A lone phenylalanine sits just ahead of the glycine-rich tail of ThiS, a bacterial sulfur carrier protein. In the starting model, an antibody Fv gathered several side chains around this ring and reached across the neighbouring strands.

The target, ThiS: MVNVLVNGEETELDNGLTVAGLVETLGLKSRRVAVELNRDVLSRERWQETTLRERDQIEIVQFVGGG

The starting antibody: VH: QVQLQQSGPRLVRPSQTLSLTCAISGDSVSKSKILWSWIRQSPSRGLEWLGRTFISESVVNDYAVSVKSRITVNPDTSRNQFTLQLNSVTPEDTALYYCARSILFRYYFDIWGQGTLVTVSS VL: QSALTQPASVSGSPGQSITISCTGTSSNIRYMRHVSWYQQHPDKAPKVLLYEVSPNASGVSSRFSGSKSGNTASLTISGLQAEDQADYHCSSLESPMYYVFGGGTKLTVL

Predicted starting complex, target first:
Amino acid sequence: MVNVLVNGEETELDNGLTVAGLVETLGLKSRRVAVELNRDVLSRERWQETTLRERDQIEIVQFVGGG
Amino acid sequence: QVQLQQSGPRLVRPSQTLSLTCAISGDSVSKSKILWSWIRQSPSRGLEWLGRTFISESVVNDYAVSVKSRITVNPDTSRNQFTLQLNSVTPEDTALYYCARSILFRYYFDIWGQGTLVTVSS
Amino acid sequence: QSALTQPASVSGSPGQSITISCTGTSSNIRYMRHVSWYQQHPDKAPKVLLYEVSPNASGVSSRFSGSKSGNTASLTISGLQAEDQADYHCSSLESPMYYVFGGGTKLTVL
């Protein structure tokens, strides 16, 4: 288990969980989601390869999108 | 230095479309991670966020629920500006309109235009 | 009603400290970590003072400070000066990317 700050809330996550896995766990539609990990914007192509670690700070936002 | 310069008509008749332009200098409307918003201010409602445009892989726009059916915000990369169109205006849309910049994941507006008072009246 | 509640007015004397509150709702509480504060002089655009509750924006005096307790954020102005007489607005998210502002507080320096 690792402790990660997710949108300002301390959250205990399984070891080895990726950013992609977290986004899926939160039920978010990935097309309209932006992620910042440790104050750096994390591009979508890196979500699957990026593992969350102890004391990581992640911000996840969802845009509605204007059709 | 980043500056936002607003232009547009100051008097609009009810039922018509309010249109404003925000010209950007010292920055680019197409920069990734930059969000471009319209905010208005009236005595009865104070400051009110209306919507924004954001260019990532494509244009992503978000609008306040209160105006969602009537509003369009568009970037114009060739002129380095963005626009507000608010359809079917009523006197309740009379307000001081601002354009403003924010940075993705920085949840505040760091640069504001000078403001445009728009009166909706017959 | 605004999702963020501010007192309509506050007043203070030069040299004193004053505090302006910004209270969210129960549905807004998770977003109160994103509160920002703006100073607005007459006929001017708002200018950001603080963001994310407490950090000062670039070039903003340390006389301006911020805090949060539960669903209430506070702006404190120490060493009050005549030029601090202005309107003060708080802002936060209402949903992930949807912004709300408080009703504003008029500060009078006596």

All structures and binding effects described here were computed, not measured, and may be mistaken. HC and LC mark the antibody's heavy and light chains, each numbered sequentially. Every variant was built on the running best and compared with it.

## Variant 1: LC R30E + R33Q

Two arginines in CDR-L1 were swapped. LC R30 had formed a salt bridge with target E9, while LC R33 had paired with target E59, lain against N7 and G8, and hydrogen-bonded to the N7 backbone.

The pair was predicted to impair binding severely and was dropped. No reliable pose emerged, but removing positive charges and adding a negative one probably suited this acidic patch poorly.

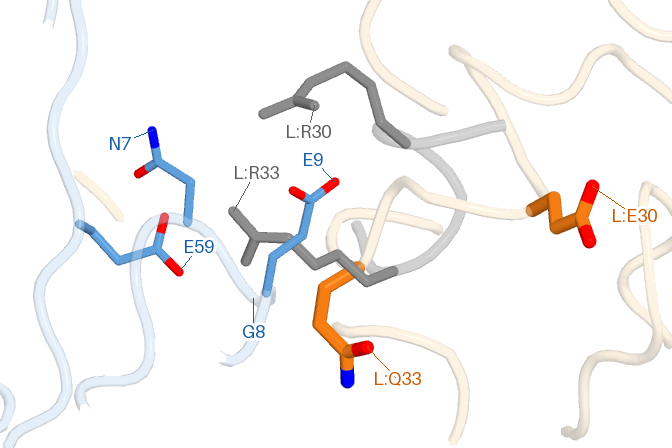
LC R30E + R33Q laid onto the earlier pose near target N7, G8, E9 and E59, with old side chains gray, new ones orange and target residues blue. Dashes in these pictures mark polar contacts in a single prediction; the description keeps to bonds found in a majority of the models.

## Variant 2: LC I29V + H34Y

In the same loop, LC I29 had made no lasting target contact, and LC H34 had only grazed target E59.

Predicted binding was essentially unchanged, so the start remained the running best. The tyrosine leaned on E59 and hydrogen-bonded to it. Elsewhere, HC E57 gained a salt bridge with target R44, while LC R33 lost its packing against target N7. Gains and losses may have cancelled.

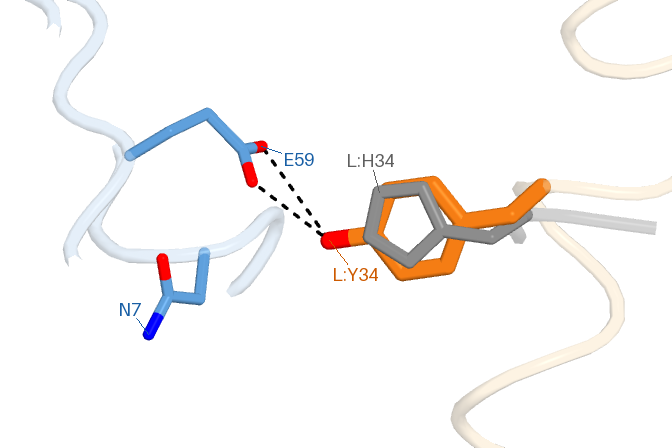
LC H34Y beside target N7 and E59.

## Variant 3: LC P55K

Lysine replaced a CDR-L2 proline that had no stable contact with ThiS.

This swap was predicted to improve binding and gave a new running best. The contacts did not explain why, since the lysine lay near target R39, another positive charge. Removing proline's backbone constraint may have helped the loop.

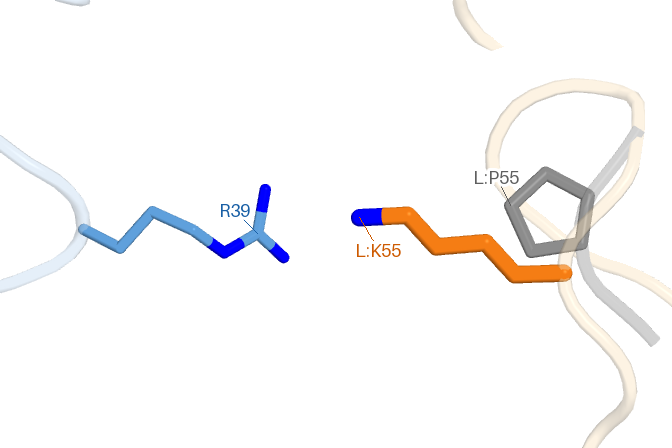
LC P55K near target R39.

## Variant 4: HC L104W

HC L104, in CDR-H3, had rested against the target's phenylalanine, F63.

Tryptophan here was predicted to impair binding greatly, and leucine stayed. The complex could not be modelled with confidence; plausibly the double ring was too bulky for the space.

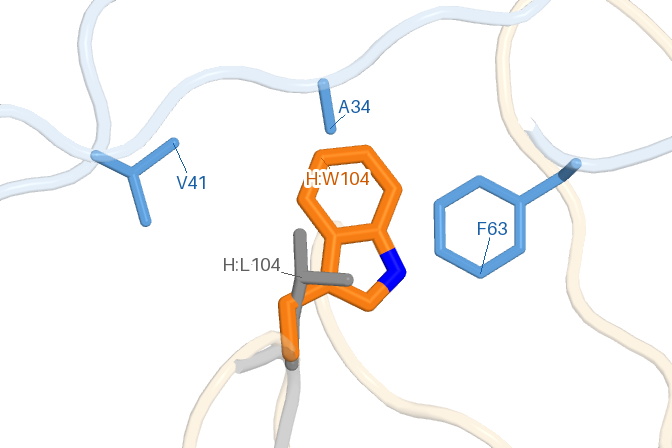
HC L104W with target A34, V41 and F63.

## Variant 5: HC V60I

Another neighbour of target F63, HC V60 in CDR-H2, was enlarged by one carbon.

The variant was predicted to improve binding and became the running best. Isoleucine kept the F63 contact and probably filled the space more snugly while preserving valine's branched, nonpolar character.

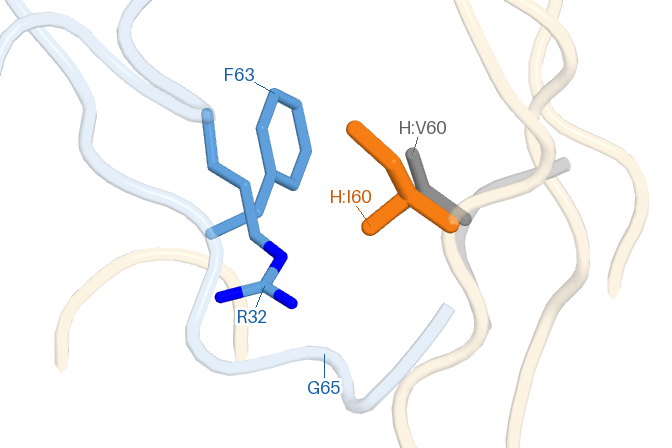
HC V60I with target R32, F63 and G65.

## Variant 6: HC V59T

The adjacent HC V59, which had no persistent contact with the target, became the similarly shaped but polar threonine.

Binding was predicted to stay about level, and the swap was not kept. Threonine found no partner on ThiS either, which likely explained the indifference.

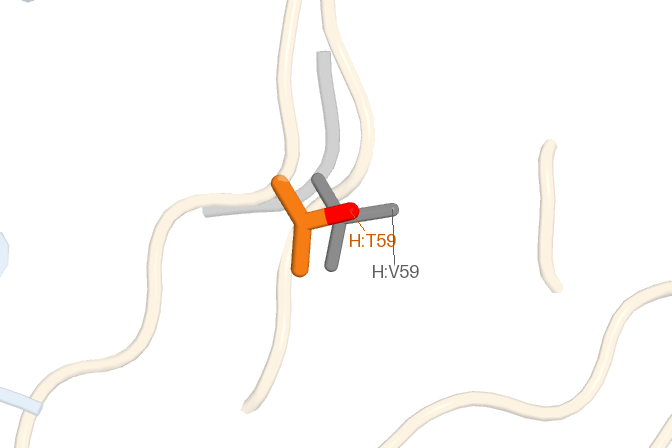
HC V59T, with no target residue close enough to draw.

## Variant 7: LC H34Y

This swap returned on its own, again replacing a histidine that only brushed target E59.

It was predicted to impair binding and was set aside. Both the new tyrosine and HC Y107 hydrogen-bonded to E59, but LC R33 again lost its packing on target N7. New hydrogen bonds need not repay the cost of displacing water from a charged group. The difference from variant 2 could have reflected the absence of LC I29V or the swaps adopted since.

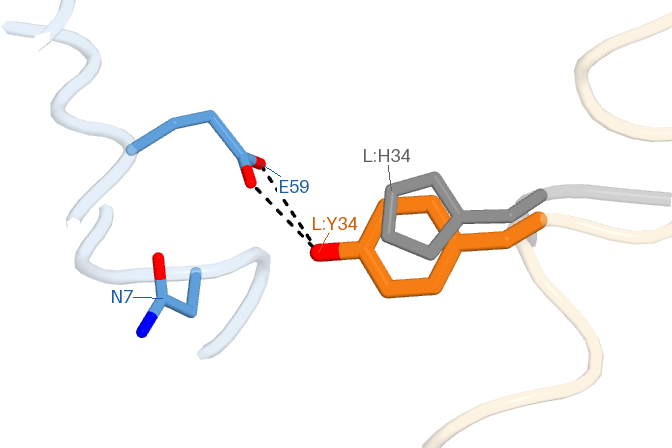
LC H34Y with target N7 and E59.

## Variant 8: HC E57N + F105M

HC E57 in CDR-H2 had formed a salt bridge with R44 on a target helix. HC F105 in CDR-H3 had covered target A34, V35, E36, V41, E59 and V61, mostly strand residues.

Together the swaps were predicted to impair binding sharply, and neither was kept. With no trustworthy pose, the lost charge, the lost ring or both could have been responsible.

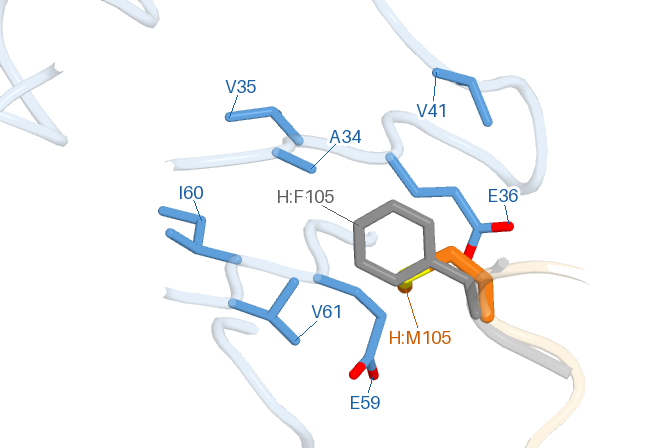
HC F105M laid onto the earlier pose, near target A34, E36, V41, E59 and V61.

## Variant 9: LC H34Y + M97T

LC H34 had lightly touched target E59, while LC M97 in CDR-L3 had lain against target V61 and F63.

The combination was predicted to impair binding, leaving the running best in place. Tyrosine packed against E59 and hydrogen-bonded to it, while threonine retained F63 but lost V61. Because LC H34Y alone had been unfavourable, the threonine could not be singled out for blame.

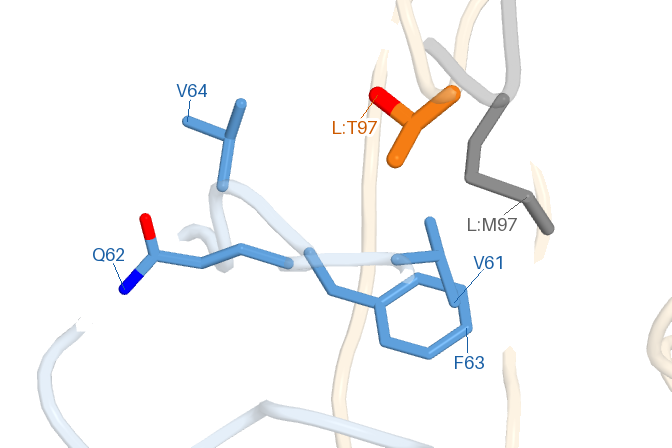
LC M97T with target V61, Q62, F63 and V64.

## Variant 10: HC F105M

Here the only change was to the ring that spanned the target's strands around A34 and V61.

Methionine was predicted to impair binding heavily and was rejected. Again no dependable pose was found. This swap alone could account for variant 8, probably because a flexible chain replaced a broad, rigid ring poorly.

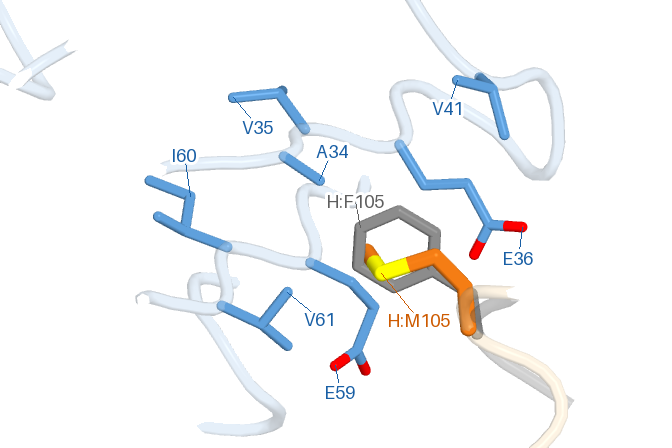
HC F105M with target A34, E36, V41, E59 and V61.

## Variant 11: HC L35E

In the running best, HC L35 of CDR-H1 sat against target F63.

Glutamate was predicted to impair binding by a wide margin, so leucine remained. The new side chain scarcely reached F63, and placing a charge in these nonpolar surroundings was probably costly.

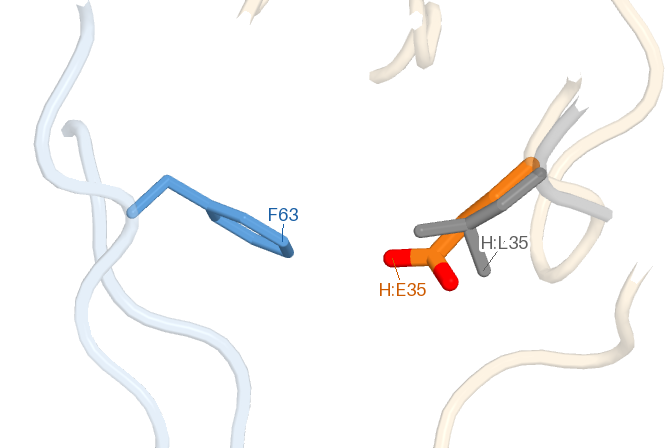
HC L35E beside target F63.

## Variant 12: HC R52L + F54V

Both CDR-H2 residues had bordered target F63, HC R52 only marginally and HC F54 in close contact.

Shortening them was predicted to impair binding, and both were restored. Valine still met F63, but the new leucine made no steady contact and HC L104 lost its hold on the ring. The enclosure around F63 seemed to loosen, though neither swap was tested alone.

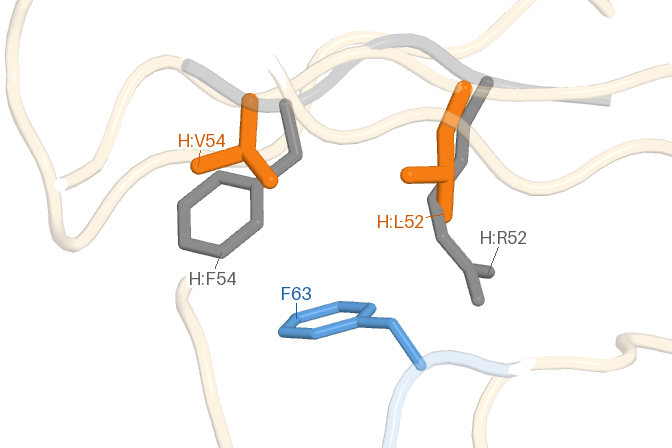
HC R52L + F54V around target F63.

## Variant 13: HC I60Y

The isoleucine adopted in variant 5, which touched target F63, became tyrosine.

This further enlargement was predicted to impair binding and was not retained. Tyrosine contacted target R32 and F63 and hydrogen-bonded to the R31 backbone, while HC V59 gained a backbone hydrogen bond with target G67. However, HC L35 lost its F63 packing and HC D62 its bond to the target G65 backbone. The larger ring may have bought new contacts by disturbing better ones.

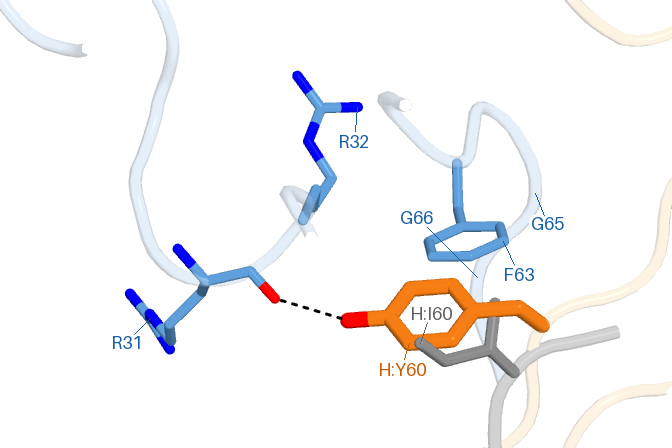
HC I60Y with target R31, R32, F63, G65 and G66.

## Variant 14: HC S56L + LC M97T

HC S56 in CDR-H2 had lacked a steady partner on ThiS, whereas LC M97 had touched target V61 and F63.

The two swaps were predicted to improve binding, and both entered the running best. Leucine settled against target R32, V33, A34 and F63, and threonine kept both V61 and F63 this time. HC L104 gained contact with target V41, although HC L35 lost F63. Leucine's added nonpolar packing was a plausible cause, but no variant isolated it.

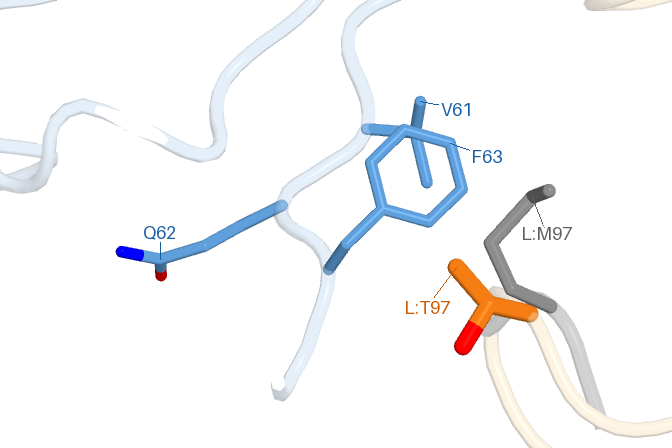
LC M97T with target V61, Q62 and F63.

## Variant 15: HC L104V + LC Y98F

HC L104 now lay against target A34, V41 and F63, and LC Y98 in CDR-L3 against target V64.

Trimming both was predicted to impair binding, so the running best stood. Phenylalanine preserved the V64 contact, but valine only skimmed leucine's former partners. HC Y63 also gained contact with target G67. Valine's short reach was the likelier cause, although the missing hydroxyl could have mattered.

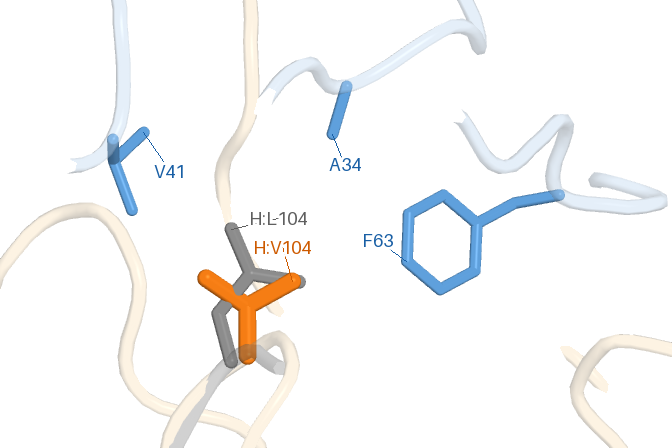
HC L104V with target A34, V41 and F63.

## Variant 16: HC F105M + LC R33K

HC F105 had covered the target's strands, and LC R33 had engaged both target N7 and E59.

This pairing was predicted to impair binding strongly and was discarded. Methionine kept most of the ring's partners but lost target V35; lysine kept the E59 salt bridge but lost N7. Other contacts also disappeared: HC L56 with target A34, HC L104 with target V41, and HC D62 with the target V64 backbone. HC F105M probably explained much of the decline, leaving lysine's share uncertain.

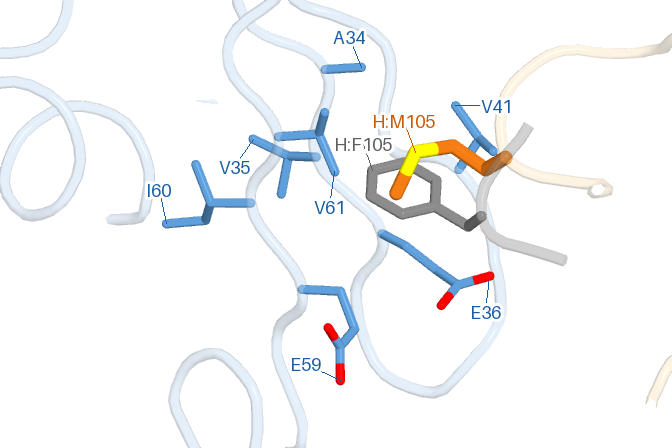
HC F105M with target A34, V35, E36, V41, E59 and V61.

## The overall best and its interface

Variant 14 was the overall best, carrying HC S56L + HC V60I + LC P55K + LC M97T. It was predicted to improve binding greatly over the start, and its interface was modelled with confidence.

Its sequence: VH: QVQLQQSGPRLVRPSQTLSLTCAISGDSVSKSKILWSWIRQSPSRGLEWLGRTFILESVINDYAVSVKSRITVNPDTSRNQFTLQLNSVTPEDTALYYCARSILFRYYFDIWGQGTLVTVSS VL: QSALTQPASVSGSPGQSITISCTGTSSNIRYMRHVSWYQQHPDKAPKVLLYEVSKNASGVSSRFSGSKSGNTASLTISGLQAEDQADYHCSSLESPTYYVFGGGTKLTVL

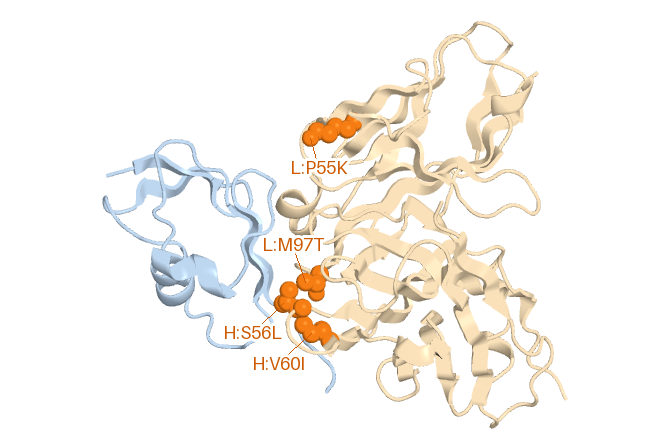
The whole final complex, with ThiS pale blue, the antibody pale orange and side chains that differ from the start as orange spheres.

The predictions favoured a closely fitted, largely nonpolar enclosure for target F63, built from HC R52, F54, L56, I60 and L104 with LC T97. Size mattered: isoleucine outranked valine and tyrosine at HC 60, and leucine was the best tried at HC 104. Over the target's strands, they strongly favoured the aromatic ring of HC F105.

Around this core, the favoured design paired LC R33 with target E59, HC R106 with target E36, HC E57 with target R44 and LC E52 with target R39. HC N61 and D62 held the backbone of the target's tail, and lysine was preferred to proline at LC 55 for unclear reasons.

The predictions argued against putting an acid beside target F63, crowding or hollowing out its enclosure, giving up the HC F105 ring, or removing LC R30 and R33 together. Tyrosines that added hydrogen bonds at LC 34 or HC 60 brought no predicted gain, so close packing was the better guide at this site.